The target is FKBP-type 16 kDa peptidyl-prolyl cis-trans isomerase.

Target sequence: MSESVQSNSAVLVHFTLKLDDGTTAESTRNNGKPALFRLGDASLSEGLEQHLLGLKVGDKTTFSLEPDAAFGVPSPDLIQYFSRREFMDAGEPEIGAIMLFTAMDGSEMPGVIREINGDSITVDFNHPLAGQTVHFDIEVLEIDPALEA

Starting minibinder sequence: QFYYISAFLWLLIPGNKMNRKLKKLKKEGKKSEANEILENLKPTKKVSKAVAKRFQKLYKKRLKQ

The predicted pose of the binder on its target:
């Protein structure tokens, strides 16, 4: 029997992600290299996972996700303030630069240096696609490919 | 994981996991736990210029100049 995508599947896909203004944010077809999407480990948005469930090898699907189901609505809670001294070992902060930040549990999160005002550094941790409706075109190539996964 | 991640997605996957974690905590009424995670973030390194350039293009669209 053909295997279908389950809540813990690894799925090899070709995808194209577009925004409402026609911008292609990412596409695997540009260089021919497929992407491996993992469900169940929180690496994908919940809306994306829901659309992948039940698909079979060879299936093609196109769908749209509003911000709340995609990469979130921009939130002021994700604007954080740091002192300049906190960047001493990480590299000099510059407006527009992207820095990686590490939580106490070792998790990493990117942030954009939004503003520098004296000793105060403003960092925006919102996803760069927050607030955007996104449009996926996905083709399933393999489910749980024979990889060390 | 090499075939999974384009330059654009390599930056976003760790952030995506954190964002889902924070969203889940807020839905469960654990707002103070979410705030503690954000307040304890520490800068560790700059992102490569190639990856940053792509991220910045998408970030500028969101800000609407």
């Amino acid at each position: 029997m053909s295997e279908s995508v389950q809540s813990n599947s690894a799925v090899l896909v070709h995808f194209t992600l577009k925004l409402d203004d026609g911008t292609t944010a990412e596409s695997t077809r540009n260089n021919g290299k497929p992407a491996l999407f993992r469900l169940g480990d929180a690496s994908l948005s919940e809306g994306l996972e829901q659309h992948l469930l039940g698909l079979k090898v060879g299936d093609k699907t196109t769908f749209s996700l509003e911000p709340d189901a995609a990469f979130g609505v921009p939130s002021p809670d994700l604007i954080q303030y740091f002192s300049r001294r906190e960047f001493m070992d990480a590299g000099e902060p510059e407006i527009g630069a992207i820095m990686l930040f590490t939580a106490m549990d070792g998790s990493e999160m990117p942030g954009v240096i939004r503003e520098i005002n004296g000793d105060s550094i403003t960092v925006d941790f919102n996803h760069p696609l927050a607030g955007q409706t996104v449009h996926f075109d996905i083709e399933v190539l393999e489910i749980d490919p024979a990889l060390e996964a | 994981q090499f075939y999974y991640i384009s330059a654009f997605l390599w930056l976003l996957i760790p952030g995506n996991k954190m964002n889902r974690k924070l969203k889940k905590l807020k839905k469960e009424g654990k707002k103070s736990e979410a705030n503690e995670i954000l307040e304890n973030l520490k800068p560790t390194k700059k992102v490569s210029k190639a990856v940053a350039k792509r991220f910045q293009k998408l970030y500028k669209k969101r800000l609407k100049q």

Every structure and outcome here comes from computed predictions of the interface, not from measurement.

Problem: Binder loop residue I5 has no steady target contact, while P14 in helix 1 rests on target E108. What do I5Y and P14Q do together?

Solution: The pair is predicted to be beneficial, and this mutant becomes the parent sequence. Y5 packs against target L36 and hydrogen-bonds to its backbone, while Q14 only grazes E108 and M109. A new loop anchor or a helix relieved of proline could each explain the gain.

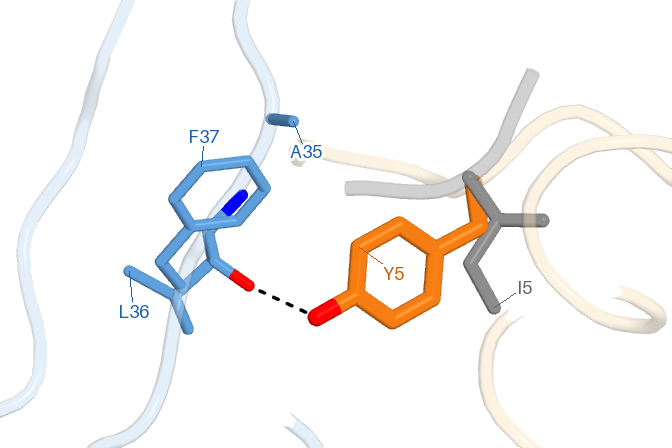
I5Y beside target A35, L36 and F37, with the old side chain gray, the new one orange and target residues blue. Throughout, dashed lines are the polar contacts of just the one model drawn; some don't hold up in repeat predictions, and the text doesn't count them.

Problem: Binder loop residue F2 grazes target E148, and L38 in helix 2 meets L78 and Q80. On the binder's strand, K46 contacts target E92 and M99 and forms a salt bridge with E94. How do F2Y, L38Y and K46N fare?

Solution: The modelled interaction gets weaker, so the parent sequence stays. Y2 remains peripheral, Y38 trades target L78 for a hydrogen bond to the D77 backbone, and N46 keeps only M99. Reduced packing at binder positions 38 and 46 may contribute.

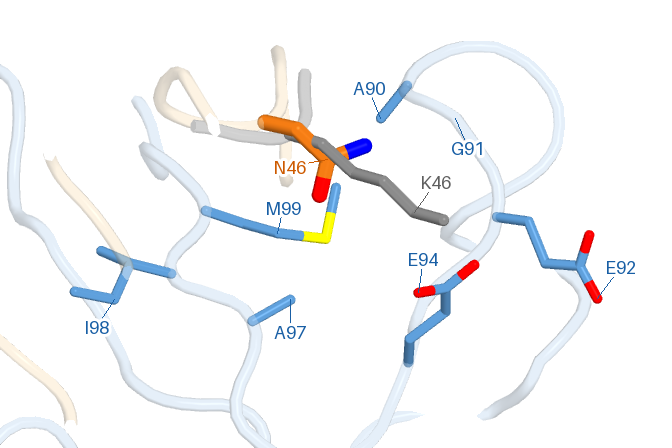
K46N near target E92, E94 and M99.

Problem: N16 in binder helix 1 hydrogen-bonds to the backbone of target S43 and touches F71. What follows from N16H?

Solution: The modelled interaction gets stronger, and H16 joins the parent sequence. It gives up the hydrogen bond but lies against both target S45 and F71, suggesting that a flat ring fills this site better than a small amide.

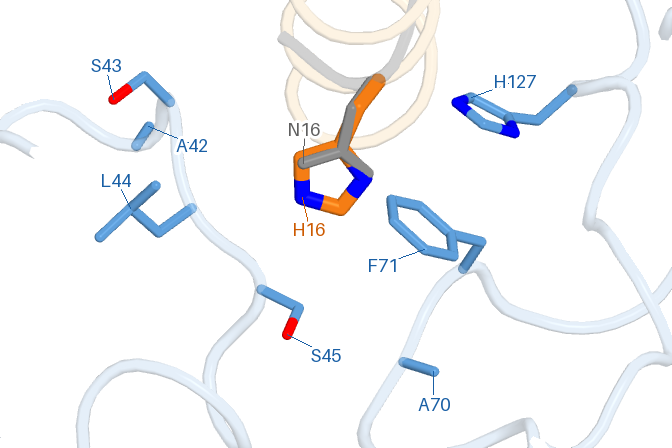
N16H among target S43, S45 and F71.

Problem: In binder helix 1, G15 lightly brushes target M109, P110 and H127, and N19 hydrogen-bonds to the F125 backbone. What is the effect of G15W with N19R?

Solution: The combination is predicted to be deleterious and is dropped. W15 packs against target I98, P110, H127 and P128, and R19 bonds to the backbone of F71 instead of F125. Binder L11 and L12 lose packing, so two large side chains may disturb the helix's fit.

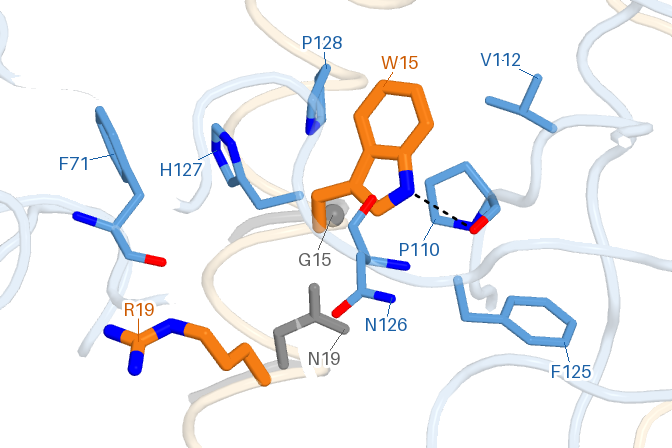
G15W and N19R with target F71, P110, F125 and H127.

Problem: Y59 in binder helix 3 lies against target V112 and D124 and hydrogen-bonds to the latter. What does Y59A do?

Solution: It weakens the modelled interaction, and Y59 stays. Alanine loses both partners and scarcely reaches target P128. Tyrosine probably suits this mixed surface by offering a ring to the valine and a hydroxyl to the aspartate.

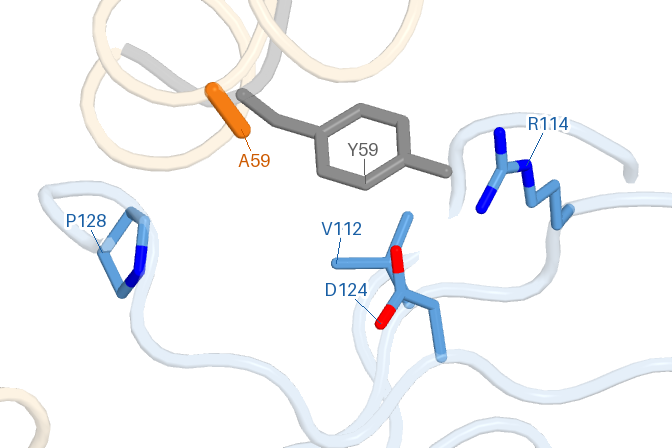
Y59A beside target V112, D124 and P128.

Problem: W10 in binder helix 1 leans on target E108. How does W10Y compare?

Solution: The mutation is predicted to be neutral and is not kept. Y10 hydrogen-bonds to target E108, but binder L11 and F55 lose some hydrophobic packing, so gains and losses may cancel.

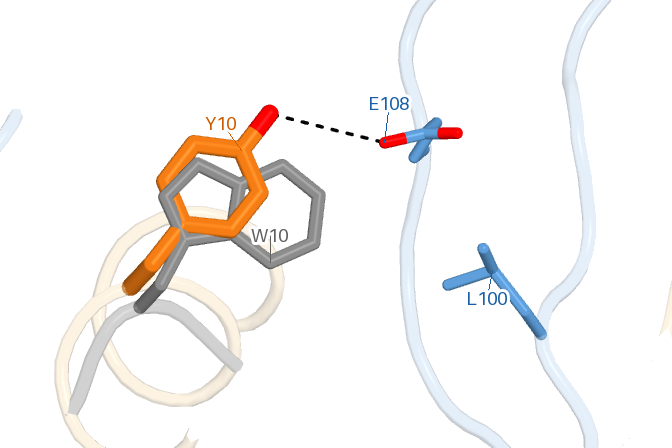
W10Y with target L100 and E108.

Problem: Y3, in the binder's opening loop, has no consistent partner on the target. What happens with Y3F?

Solution: The modelled interaction is about the same, and Y3 remains. F3 only skims target K33 and P34, so the missing hydroxyl seems to matter little.

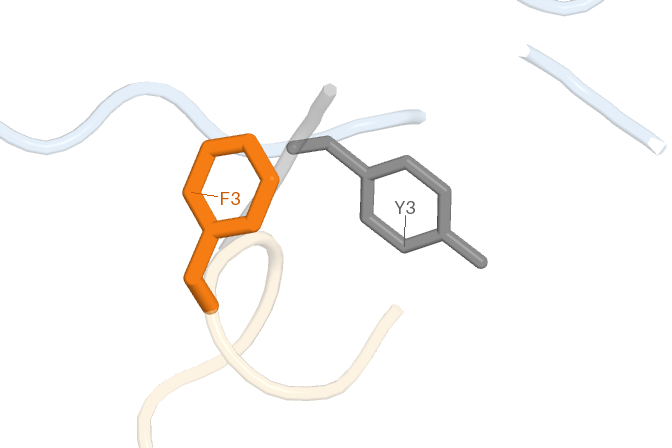
Y3F, with the old binder laid onto the new pose and no target residue near enough to draw.

Problem: In binder helix 1, K17 touches target S43 and K26 pairs with D77. Binder strand residue K42 forms a salt bridge with target E86 and a backbone hydrogen bond with T102. What comes of K17V, K26R and K42F?

Solution: Together they are predicted to be neutral, leaving the parent sequence unchanged. V17 and R26 retain the old partners. F42 loses the salt bridge but packs against target T102 and keeps the backbone bond, which may explain the tolerance.

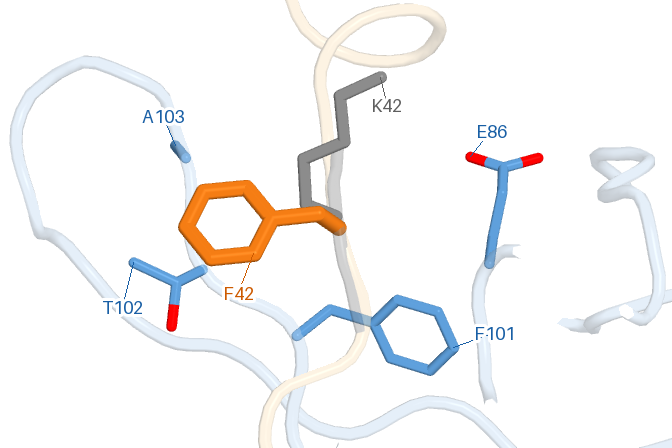
K42F near target E86, F101 and T102.

Problem: E39 in binder helix 2 makes no lasting target contact. How does the charge reversal E39K turn out?

Solution: It leaves the modelled interaction essentially unchanged and is not adopted. K39 hardly reaches target Q80, and its charge probably counts for little without a close partner.

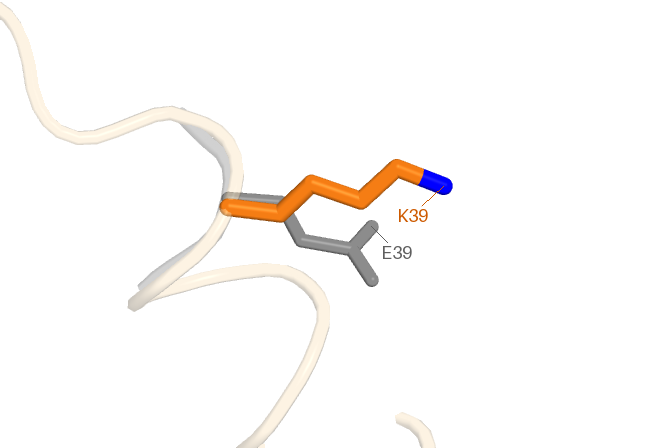
E39K, with no target residue close enough to show.

Problem: G15 in binder helix 1 sits just within reach of target M109, P110 and H127. What does G15W do alone?

Solution: This mutant is predicted to be neutral, so glycine stays. W15 packs widely, including on target I98, P110 and H127, and adds hydrogen bonds to the target backbone. Binder L12 loses its packing against H127, so the added bulk may cost as much as it provides. The earlier penalty therefore seems to involve N19R, alone or in combination with W15.

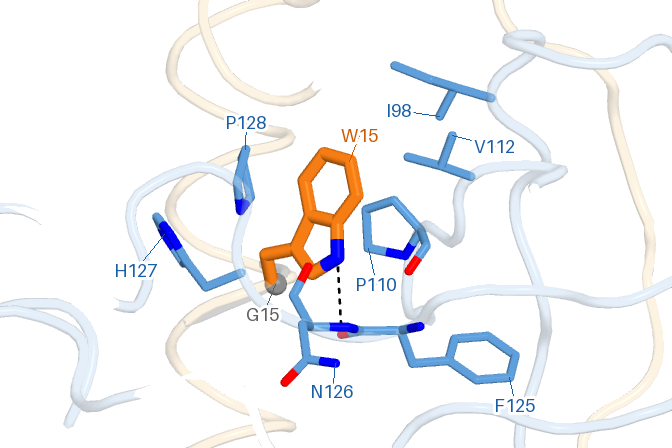
G15W among target I98, P110, H127 and P128.

Problem: A7 in binder helix 1 lacks a steady target contact. What is the result of A7R?

Solution: The predicted effect is neutral, and A7 is retained. R7 merely brushes target L100, a hydrophobic residue with little to offer a positive charge.

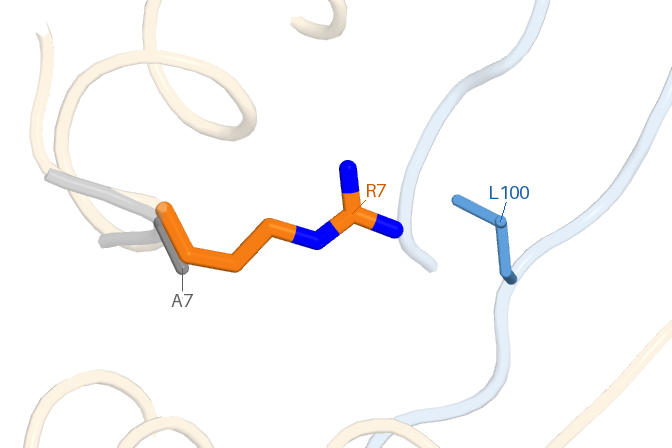
A7R beside target L100.

Problem: In binder helix 3, R54 forms a salt bridge with target E26 and bonds to the A25 backbone, while K61 pairs with D21 and bonds to T23. The binder's terminal Q65 grazes target G131 and Q132. How do R54F, K61F and Q65M fare?

Solution: The modelled interaction gets much weaker, and the mutant is discarded. F54 and M65 have no steady contacts, while F61 lies against target L19, D21, T23 and Q132. Both salt bridges vanish, as does the bond from binder Y59 to target D124. These acidic sites likely prefer positive partners, though no single mutation is isolated.

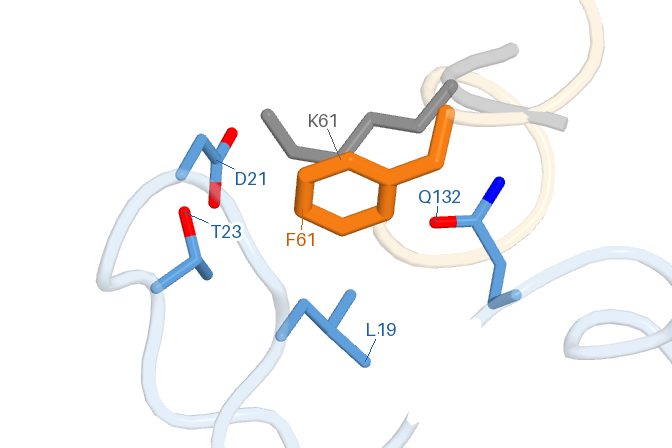
K61F with target L19, D21, T23 and Q132.

Problem: H16 in binder helix 1 touches target S45 and F71. R62 in binder helix 3 pairs with target D124, bonds to the H127 backbone and lies along P74, P128 and A130. What do H16N and R62Y do?

Solution: They are predicted to be deleterious, and neither is kept. N16 returns to its original contacts, while Y62 turns toward target L19 and Q132 and hydrogen-bonds to D21 and T23. Undoing the favorable histidine mutation probably contributes, and the lost salt bridge may add to the cost.

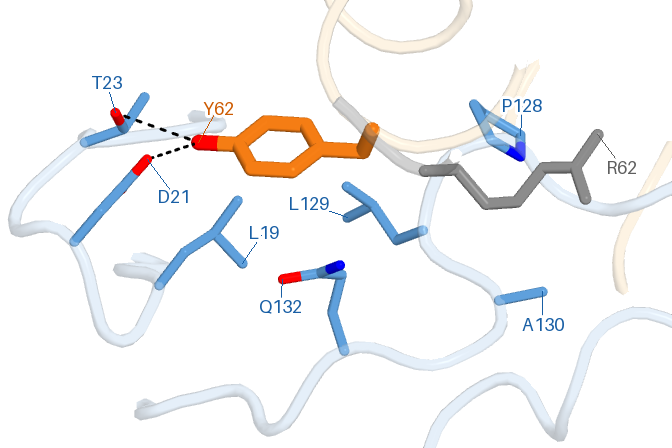
R62Y near target D21, T23, P128 and A130.

Problem: Binder loop residue Y5 touches target A35 and bonds to the L36 backbone. In binder helix 1, M18 meets target M109, while R20 touches A42 and bonds to the L44 backbone. What follows from Y5W, M18Y and R20F?

Solution: The set is predicted to be strongly deleterious, so the parent sequence stands. W5 has no steady contact, Y18 adds target A103, and F20 keeps only A42. Losing two hydrogen bonds to the target backbone plausibly outweighs the extra packing.

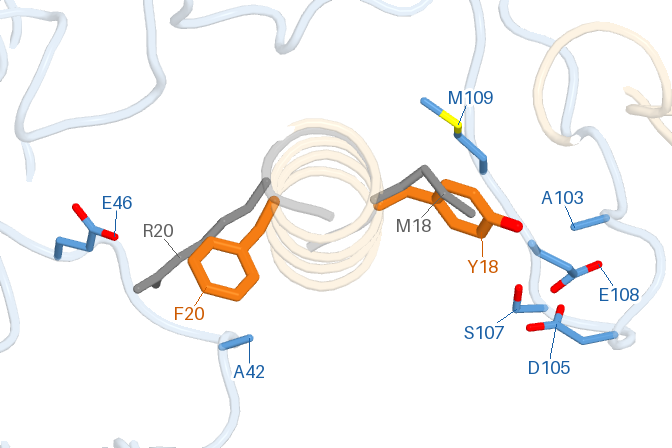
M18Y and R20F with target A42, A103 and M109.

Problem: Binder strand residue P43 nestles among target F82, E86, F87, A90 and F101. In binder helix 3, F55 covers target I98, P110, V112 and P128, and L58 touches A25, P128 and L129. What happens with P43V, F55D and L58Y?

Solution: A far weaker modelled interaction results, and the mutations are dropped. V43 keeps much of the old packing, but D55 only grazes the target and Y58 has no steady contact. Placing a carboxylate at a hydrophobic patch is a likely cause, although the three effects cannot be separated.

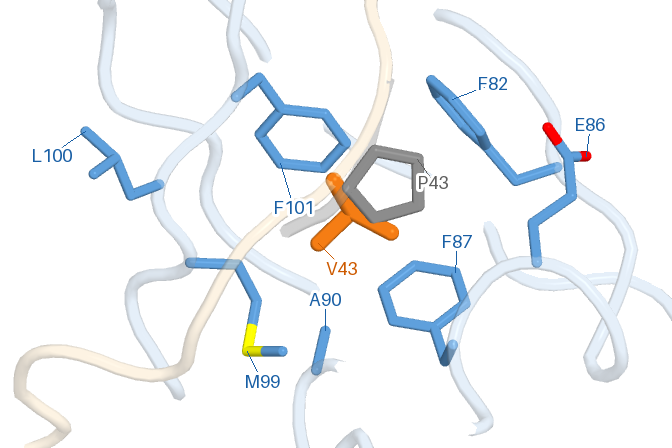
P43V among target F87, A90, M99 and F101.

Problem: N19 in binder helix 1 bonds to the backbone of target F125, and strand residue K46 contacts target E92, E94 and M99. Q56 in binder helix 3 bonds to the target's G96 backbone and touches I98. How do N19V, K46F and Q56L turn out?

Solution: The three are predicted to be beneficial together and enter the parent sequence. V19 packs against target L78, F46 against G91, A97 and M99, and L56 against G96. Nonpolar packing appears to more than repay the lost hydrogen bonds and salt bridge, but the credit belongs to the group.

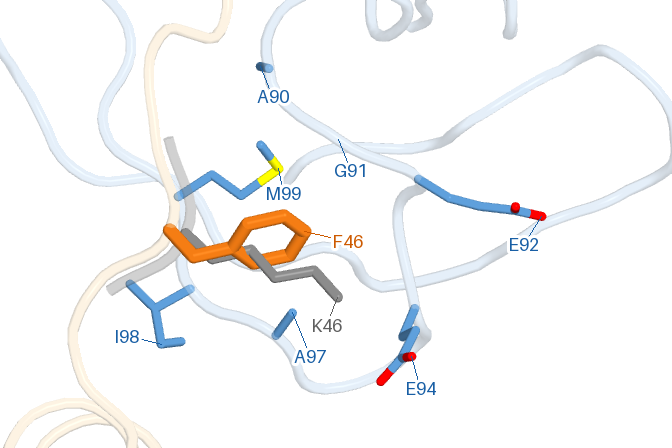
K46F beside target G91, E94, A97 and M99.

Problem: In binder helix 3, V51 has no steady partner, Y59 contacts target V112 and D124, and R62 pairs with D124 while touching P74, H127, P128 and A130. What is the effect of V51T, Y59A and R62Y?

Solution: The modelled interaction gets much weaker, and the parent sequence is retained. T51 finds no partner, A59 touches target P128, and Y62 packs against P74, D124 and N126. Y62 also hydrogen-bonds to D124, but cannot supply a salt bridge. Y59A is unfavorable alone in the earlier parent sequence, so it probably explains part of the drop.

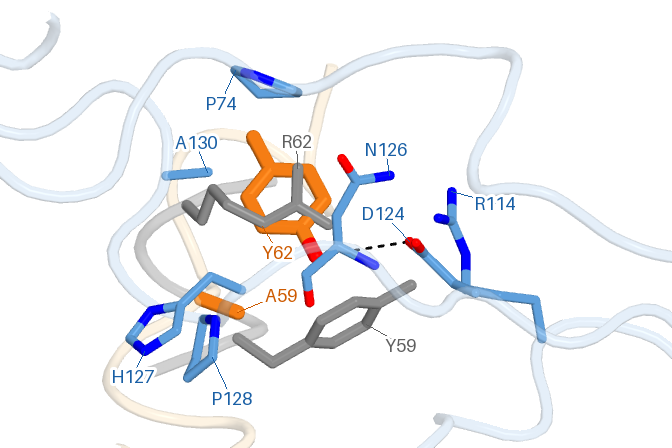
R62Y and Y59A near target P74, D124, N126 and P128.

Problem: F8 in binder helix 1 rests on target E26. In binder helix 3, F55 covers target I98, P110, V112 and P128, and L56 touches G96. What comes of F8D, F55Y and L56P?

Solution: This mutant is predicted to be strongly deleterious and is set aside. D8 just brushes target I98, Y55 leaves the hydrophobic patch to hydrogen-bond with E26, and P56 has no steady contact. Repulsion between binder D8 and target E26, lost packing and a proline within a helix are all plausible causes.

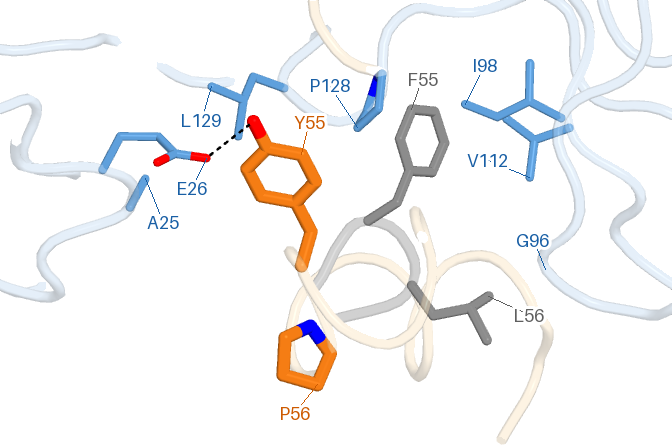
F55Y and L56P with target E26, G96, I98 and V112.

The best design carries I5Y, P14Q, N16H, N19V, K46F and Q56L. Its modelled interaction is far stronger than that of the starting design, and its interface is predicted with confidence.

Final sequence: QFYYYSAFLWLLIQGHKMVRKLKKLKKEGKKSEANEILENLKPTKFVSKAVAKRFLKLYKKRLKQ

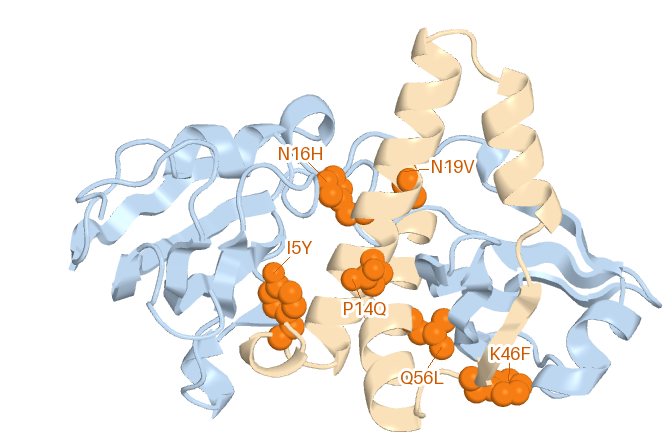
The final complex, with the target pale blue, the binder pale orange and side chains that differ from the start as orange spheres.

The predictions favor a binder that pairs its backbone, around positions 42 to 47, with target I98, L100 and T102, and surrounds that pairing with nonpolar packing. Binder P43 sits against target F87 and F101, and binder V19, F46 and L56 are favored as a set. Histidine at binder position 16 suits target S45 and F71. Binder Y5, favored together with Q14, hydrogen-bonds to the target backbone, as does R20.

Binder helix 3 appears to need both hydrophobic and charged side chains: F55 on the target's I98, P110, V112 and P128 patch, L58 against A25 and L129, and Y59 reaching D124. Positive residues at binder positions 54, 61 and 62 complement target E26, D21 and D124, respectively.

The predictions disfavor trimming binder Y59 to alanine, along with combinations that make position 55 more polar, put proline in helix 3, or replace R20, R54, R62 or K61 with aromatics. Extra bulk at binder position 15 and the mutations tried at peripheral positions 3, 7 and 39 bring no predicted gain.